The target was the Antirepressor protein C-terminal domain-containing protein from Pseudomonas.

Target sequence: MNRTVKEAAQVLGIAESKLRDHLRSIKALNRDGTLAARHIGGGKLFMDSRVTTPERLGIRKHYAVLKVTEAGIDWLAKQLGIEIKEIPQKDSAA

Starting antibody Fv, each chain numbered sequentially: VH: QVQLVQSGAEVKKPGASVKVSCKAFGYTLDINYVHWVRQAPGQGLEWVGWINMAMGNTNYAQKFQGRVTMTRDTSISTAYMELSRLRSDDTAVYYCARYNFRLGAFDIWGQGTMVTVSS VL: DIQMTQSPSSVSASVGDRVTIACRASESISNDLNWYQQRPGKAPQLLIYAASNLHSGVPSRFSGSGSGTDFTLTINSLQPEDFATYYCQQNKDMRATFGGGTKLEIK

A model of the two together, with the target as the first chain:
């Protein structure tokens, strides 16, 4: 299951702002909040590209959201000294 | 039962360097952020900086930039702080402390290491 | 860096008294404020985190309040073992800043 930073912080039991502080301190984020190049393809964090079509305009808009993988949750928990007893599971319906 | 144990007291001359160690005992998980805080005799607490034990990166107070180096050896759960070009006003007790992200606070402290700088 | 101003610098009180210690931040720190007790010759110990939460094992006579820039630590019914120095510490930015300390002396 892939999670936003907010969702990841909830699973870790810490404030979202503190998780973002940690991500900056390990230089995982560029100044603009995007994923630093050294962390691309590492299987922990990724930028998830999204496309929306605003109803009024009918025009596609591209944006990216930072996501944390299941491995990313485990990786962050170890870095933060946090025990996670149970990670919420997500059923996939194809 | 978790504790941080620091190296013993040091007496140094001005211009020398000192390296203080901080070892975690009774803990099977990595200590993630170790902060260093000093206290001159009769004075308050002063933050020196932190090291991330997993990644090895650091952040220092501006006052110590260029004179302090923090390192670690994860194989023995030990953090180090080295302060160079010592001055008499560096005389202080130096503490290490664990930052607990759930609390947002220093919940475990070392016993302190007295560093005396005198001619 | 965020500056923390603590008052009074010292206070003398009797067993059973109520003591209040103030801490002010130079900018809003929400509730990211901790209190530590340091007994003579000992390392600091965590008392209160996130402005008002008692750390495990801390007696209920200790309480913390405030948010933003103004915070207080209150000790109800002072005990002999409360003779110590008390420090506030901001936790907004991982670059910890401490107040100057309040030395509590028991009459």
């Amino acid at each position: 299951m892939n999670r936003t930073v907010k969702e990841a912080a909830q699973v870790l039991g810490i404030a979202e702002s503190k998780l973002r502080d940690h991500l900056r301190s390990i230089k995982a984020l560029n100044r603009d909040g995007t994923l630093a190049a050294r962390h691309i393809g590492g299987g922990k964090l990724f930028m998830d590209s999204r496309v929306t079509t605003p109803e009024r305009l009918g025009i596609r808009k591209h944006y990216a959201v930072l996501k944390v993988t299941e491995a990313g949750i485990d990786w962050l928990a170890k870095q933060l000294g946090i025990e996670i007893k149970e990670i919420p599971q997500k059923d996939s319906a194809a | 039962q978790v504790q941080l144990v620091q190296s013993g007291a040091e007496v140094k001359k001005p211009g020398a360097s000192v390296k203080v160690s901080c070892k975690a005992f009774g803990y099977t998980l990595d200590i993630n952020y170790v902060h260093w805080v000093r206290q001159a005799p009769g004075q308050g607490l002063e933050w020196v900086g932190w090291i991330n034990m997993a990644m090895g990166n650091t952040n220092y107070a501006q006052k110590f930039q260029g004179r302090v180096t923090m390192t670690r050896d994860t194989s023995i759960s030990t953090a180090y702080m080295e302060l160079s070009r010592l001055r008499s006003d560096d005389t202080a007790v130096y503490y290490c402390a664990r930052y607990n992200f759930r609390l947002g606070a220093f919940d475990i402290w070392g016993q302190g290491t007295m560093v005396t700088v005198s001619s | 860096d965020i500056q923390m101003t603590q008052s009074p610098s010292s206070v003398s009180a009797s067993v059973g008294d109520r003591v209040t210690i103030a801490c002010r931040a130079s900018e809003s720190i929400s509730n990211d404020l901790n209190w530590y007790q340091q007994r003579p010759g000992k390392a600091p110990q965590l008392l209160i985190y996130a402005a008002s939460n008692l750390h495990s094992g801390v007696p209920s006579r200790f309480s913390g309040s405030g948010s933003g820039t103004d915070f207080t630590l209150t000790i109800n019914s002072l005990q002999p073992e409360d003779f110590a120095t008390y420090y506030c510490q901001q936790n907004k930015d991982m670059r910890a800043t401490f107040g100057g300390g309040t030395k509590l002396e028991i009459k």

All structures and binding outcomes described here were computed predictions, not measurements.

## Candidate 1

Heavy-chain R102V replaced a CDR-H3 arginine that hydrogen-bonded to the backbone of target L12. The result was a predicted gain, and the candidate became the parent sequence. The valine rested against target I82, suggesting that a compact nonpolar contact was worth more here than the hydrogen bond, even though light-chain D93 now sat near the like-charged target D21.

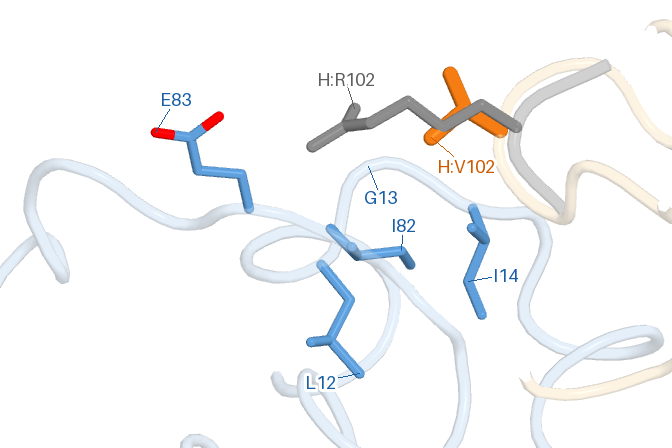
Heavy-chain R102V, with the old side chain gray, the new one orange, and target residues including L12 and I82 blue. These views use one predicted model apiece and draw its polar contacts as dashes; a bond that most other predictions lack is treated as absent in the text.

## Candidate 2

Heavy-chain N52D + light-chain D32L changed a CDR-H2 asparagine that grazed target H22 and I26, and a CDR-L1 aspartate salt-bridged to target K18. A large predicted loss followed. The antibody could not be placed reliably. Leucine cannot form a salt bridge, a plausible cause, though the new heavy-chain charge may also have mattered.

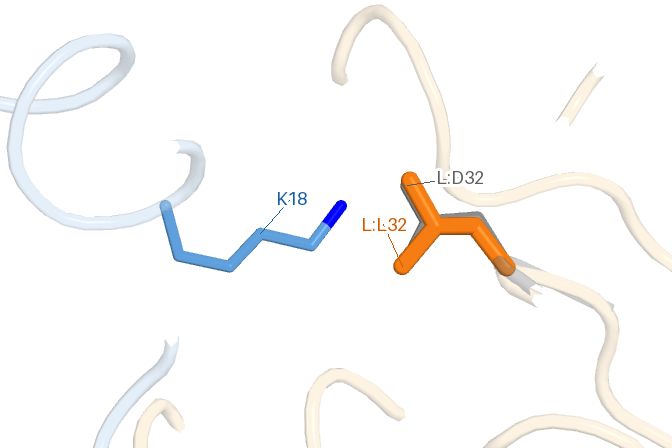
Light-chain D32L beside target K18, with the variant overlaid on the parent's pose.

## Candidate 3

In heavy-chain Y33Q + light-chain D93N, the original CDR-H1 tyrosine lay against target H22 and hydrogen-bonded to H22 and S25. The CDR-L3 aspartate sat near target D21 and paired with R24. The combination was predicted to be strongly deleterious. No dependable binding mode emerged, possibly because the aromatic ring, the salt bridge or both were needed.

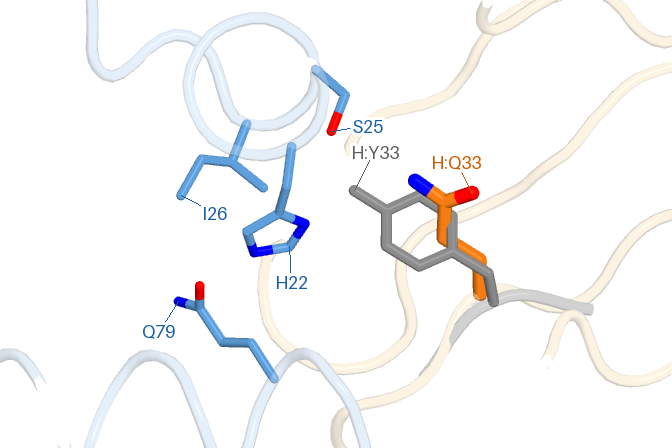
Heavy-chain Y33Q with target H22, S25, I26 and Q79.

## Candidate 4

Heavy-chain Y33F + F101M altered the same tyrosine and the CDR-H3 phenylalanine nestled among target I14, K18, H22 and L80. The predicted loss was large. With the complex too uncertain to interpret, the missing hydroxyl at 33 and the missing ring at 101 both remained possible causes.

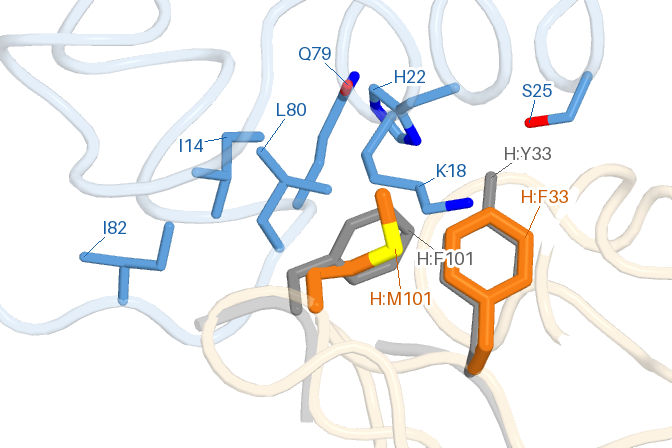
Heavy-chain Y33F + F101M among target residues including I14, K18, H22, S25 and L80.

## Candidate 5

Heavy-chain N32G removed a CDR-H1 side chain that brushed target Q79, L80 and G81. It was predicted to be deleterious and was not kept. The glycine formed a backbone-to-backbone hydrogen bond with target Q79, which heavy-chain M55 also contacted. These added contacts did not explain the loss.

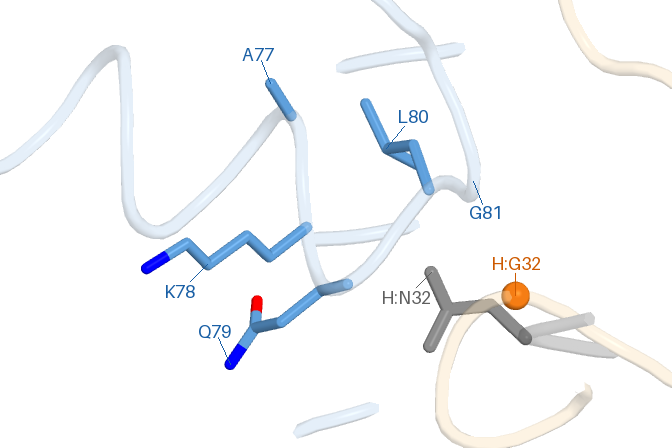
Heavy-chain N32G beside target A77 through G81.

## Candidate 6

Heavy-chain N32D + light-chain N91R put charges in place of that asparagine and a CDR-L3 asparagine whose backbone hydrogen-bonded to target K18. This brought a large predicted loss. No trustworthy arrangement was found. Repulsion between arginine and target K18 was conceivable, but could not be separated from the aspartate's effect.

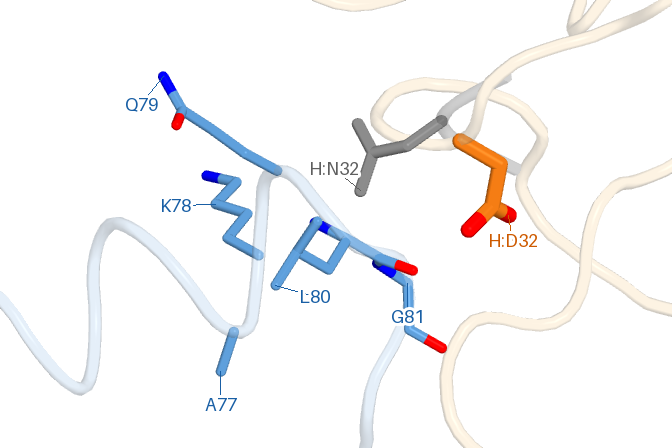
Heavy-chain N32D near target A77 through G81, with the variant overlaid on the parent's pose.

## Candidate 7

Heavy-chain D30T exchanged a CDR-H1 aspartate that had no lasting contact with the target. The edit was predicted to be neutral, so candidate 1 remained the parent sequence. Threonine found no stable partner either, which probably accounted for the indifference.

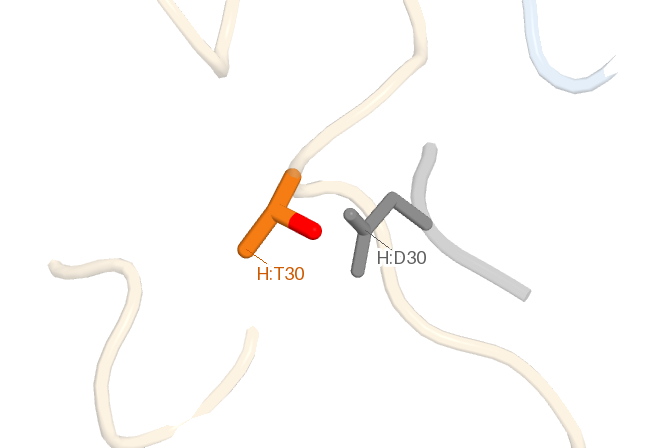
Heavy-chain D30T, with the parent overlaid on the new pose and no target residue near enough to draw.

## Candidate 8

Heavy-chain N57F + Y99W enlarged a CDR-H2 residue hydrogen-bonded to the target S25 backbone and a CDR-H3 residue at the edge of target K18. Together they were predicted to be strongly deleterious. The antibody's placement became uncertain. Phenylalanine's side chain cannot supply that hydrogen bond, and either larger ring might have crowded the interface.

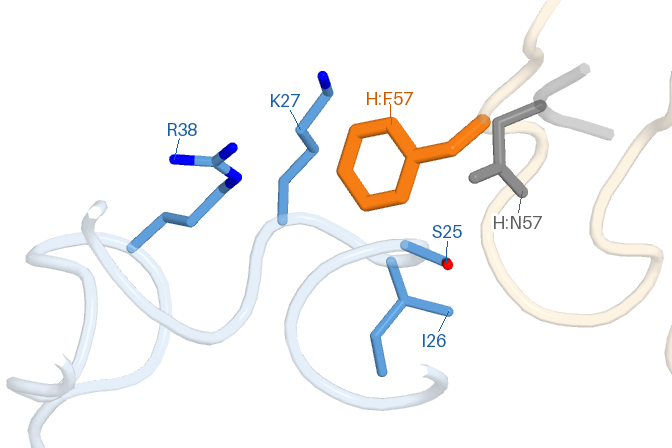
Heavy-chain N57F with target S25, I26, K27 and R38.

## Candidate 9

Heavy-chain N52I + F101W replaced the asparagine that skimmed target H22 and I26 and the phenylalanine among target I14, K18, H22 and L80. A large predicted gain made this the parent sequence.

Isoleucine settled against target S25, while tryptophan retained the phenylalanine's partners. Heavy-chain Y33 lost its hydrogen bond to S25, so that bond appeared dispensable, and light-chain D93 no longer sat close to target D21. The broader ring may have filled the largely nonpolar patch better, and isoleucine may have tightened the neighboring fit, but this candidate did not separate their contributions.

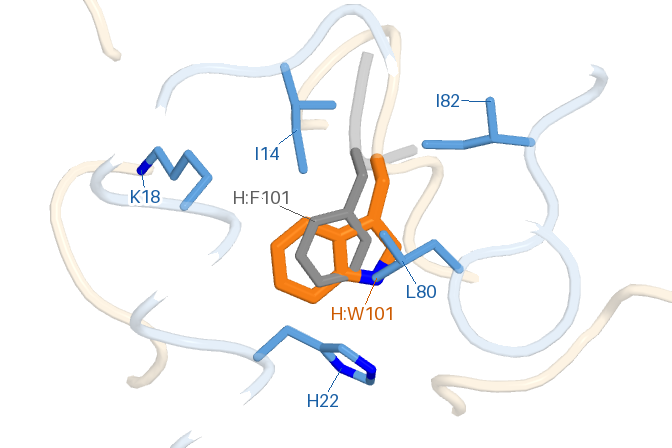
Heavy-chain F101W among target I14, K18, H22, L80 and I82.

## Candidate 10

Heavy-chain D30T + N32G combined two earlier edits in the new parent sequence, where D30 now contacted target G81 and N32 lay against Q79. The pair was predicted to be beneficial and was carried forward.

Threonine met target K78, glycine lightly touched K78 through G81, and heavy-chain A54 gained contact with Q79. Removing the side chain at 32 may have let CDR-H1 settle differently along this helix end. Singly, in the earlier parent, D30T had been neutral and N32G deleterious, so the predicted benefit probably depended on their pairing, the I52/W101 background, or both.

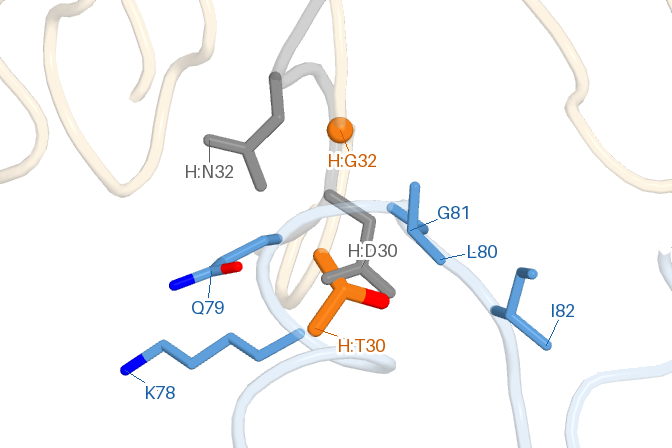
Heavy-chain D30T + N32G beside target K78 through I82.

## Candidate 11

Heavy-chain R98S shortened a CDR-H3 arginine that just reached target G81. Predicted binding was essentially unchanged, and the edit was not adopted. Serine made no persistent target contact, while heavy-chain M55 picked up target I26. The arginine's marginal contact seemed to contribute little.

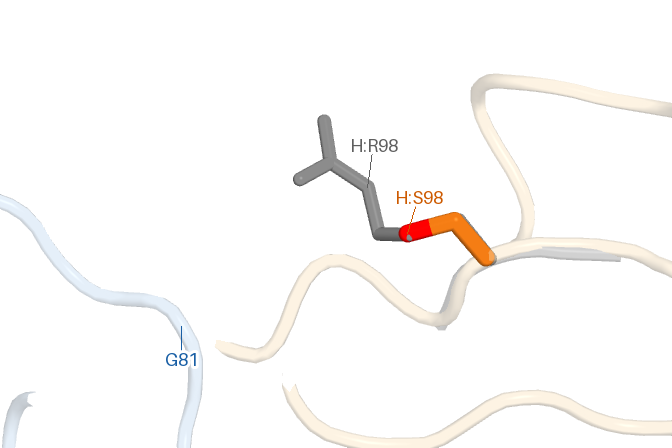
Heavy-chain R98S with target G81.

## Candidate 12

Heavy-chain Y33W + light-chain D32I replaced the tyrosine that lay against and hydrogen-bonded to target H22, and the aspartate paired with target K18. The outcome was a large predicted loss. The model gave no reliable complex. Every candidate altering either residue had fared similarly, suggesting that both polar interactions mattered, although neither residue was edited alone.

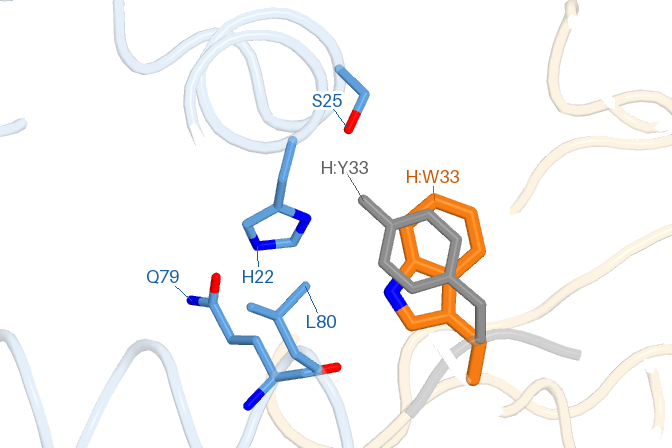
Heavy-chain Y33W with target H22, S25, Q79 and L80.

## Candidate 13

Heavy-chain G32H + W101F changed the glycine bordering target K78 through G81 and the tryptophan contacting target I14, K18, H22, L80 and I82. This was predicted to be strongly deleterious. Histidine pressed against target Q79, L80 and G81, but heavy-chain A54 lost Q79, and phenylalanine reached neither I14 nor I82. Added bulk at 32 and reduced coverage at 101 could each have contributed.

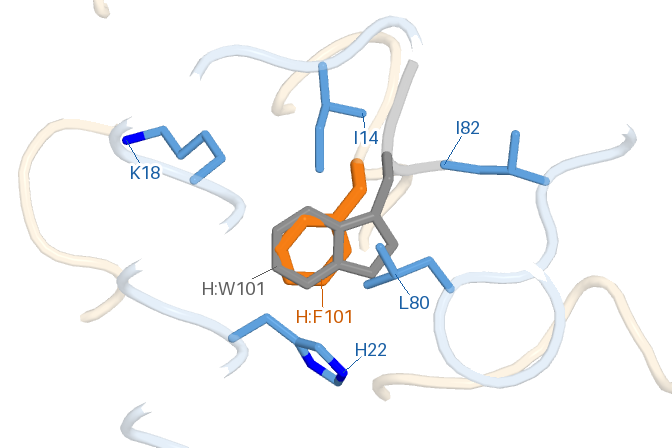
Heavy-chain W101F among target I14, K18, H22, L80 and I82.

## Candidate 14

Heavy-chain N57W replaced only the asparagine hydrogen-bonded to the target S25 backbone. It produced a large predicted loss. Tryptophan contacted target I26 and W75, and the interface rearranged: heavy-chain I52 shifted from target S25 to Q79, heavy-chain A54 from Q79 to K78, and heavy-chain W101 lost I82. The new nonpolar contacts apparently could not repay the lost hydrogen bond and disturbed fit, consistent with candidate 8.

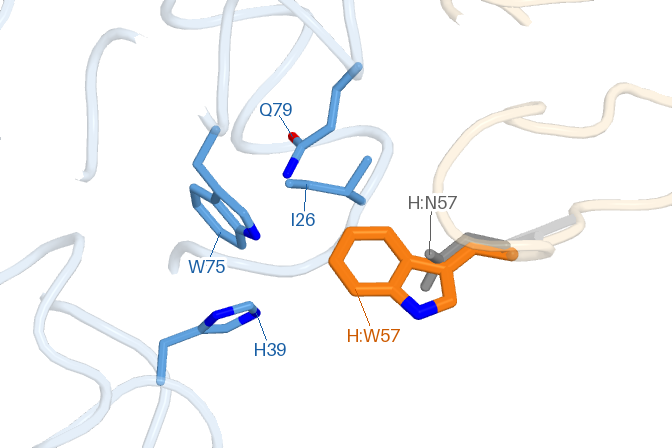
Heavy-chain N57W near target I26, H39, W75 and Q79, with the parent overlaid on the new pose.

## Candidate 15

Heavy-chain T30E exchanged the threonine resting on target K78. The change was predicted to be neutral and left the parent sequence in place. Glutamate kept that contact without forming a salt bridge, and heavy-chain M55 gained target I26. Negative charge seemed to offer no advantage here.

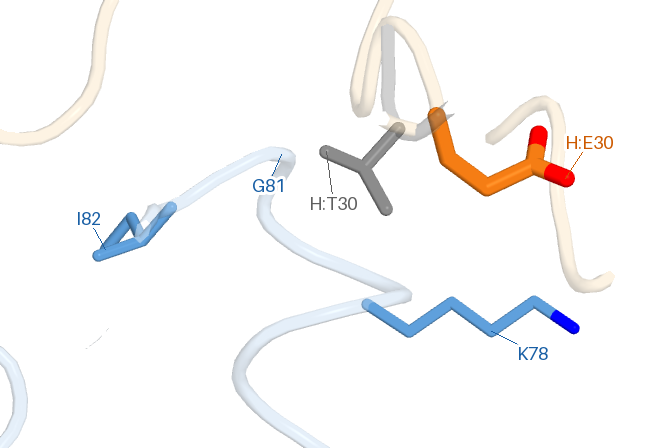
Heavy-chain T30E with target K78, G81 and I82.

## Candidate 16

Heavy-chain W101L + V102K altered the tryptophan spanning target I14, K18, H22, L80 and I82, and the valine against I82. A predicted loss kept it from being adopted. Leucine no longer reached H22 or I82, whereas lysine retained I82. Light-chain K92 lost its backbone hydrogen bond to target K18, although heavy-chain Y33 regained its bond to S25. Thinner coverage at 101 was a likely cause, and the charge at 102 may have added to it, since valine had also outranked arginine.

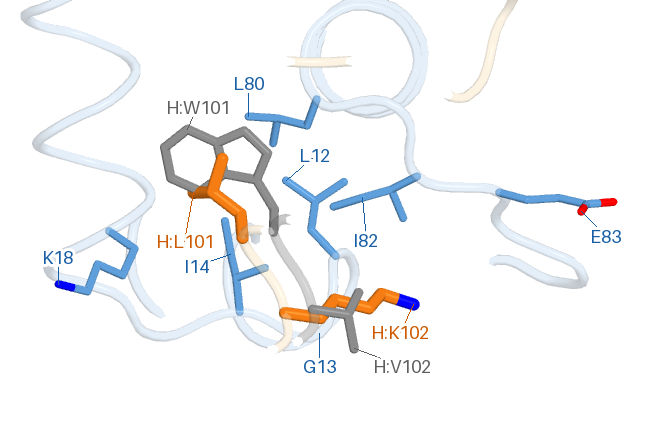
Heavy-chain W101L + V102K among target residues including I14, K18, L80 and I82.

## Candidate 17

Heavy-chain R98E reversed the charge of the arginine at the fringe of target G81. It was predicted to be strongly deleterious. Glutamate, like the tolerated serine, had no consistent target contact, so contacts did not explain the result. A negative charge at the base of CDR-H3 might have disturbed the loop's shape.

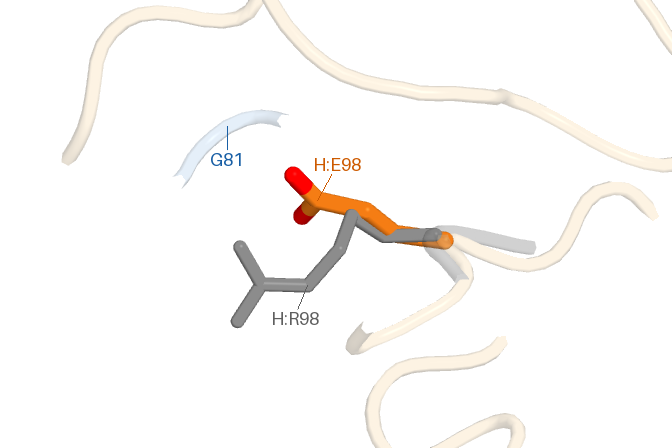
Heavy-chain R98E with target G81.

## Final sequence and target preferences

Candidate 10 ranked best overall, carrying heavy-chain D30T + N32G + N52I + F101W + R102V. It showed a large predicted gain over the start and a confidently modelled interface.

Final sequence: VH: QVQLVQSGAEVKKPGASVKVSCKAFGYTLTIGYVHWVRQAPGQGLEWVGWIIMAMGNTNYAQKFQGRVTMTRDTSISTAYMELSRLRSDDTAVYYCARYNWVLGAFDIWGQGTMVTVSS VL: DIQMTQSPSSVSASVGDRVTIACRASESISNDLNWYQQRPGKAPQLLIYAASNLHSGVPSRFSGSGSGTDFTLTINSLQPEDFATYYCQQNKDMRATFGGGTKLEIK

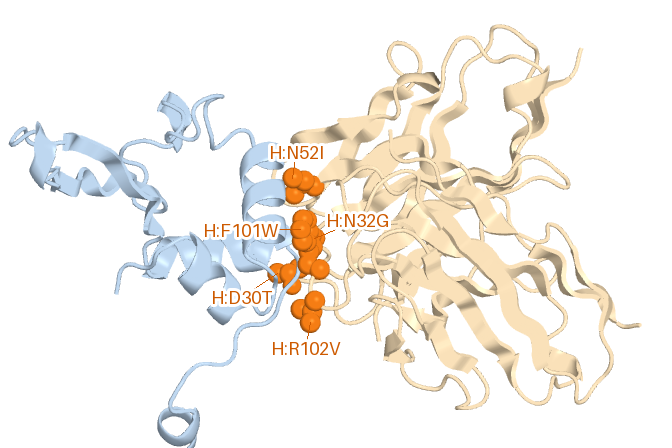
The final complex, with the target pale blue, the antibody pale orange, and side chains differing from the start as orange spheres.

The predictions favored a large aromatic at heavy-chain 101, covering target I14, K18, H22, L80 and I82, beside a compact nonpolar residue at 102. They also favored heavy-chain I52 against target S25, tested only together with W101. Heavy-chain G32 was part of a gain only alongside T30 in that background, after which position 30 accepted glutamate about equally well.

The preferred polar framework comprised heavy-chain Y33 on target H22, heavy-chain N57 on the S25 backbone, and light-chain D32 paired with K18, which the backbones of light-chain N91 and K92 also held. Support for Y33 and D32 came only from combined edits. The predictions argued against replacing those two residues, shrinking heavy-chain 101, placing a bulky aromatic at heavy-chain 57, or introducing glutamate at heavy-chain 98.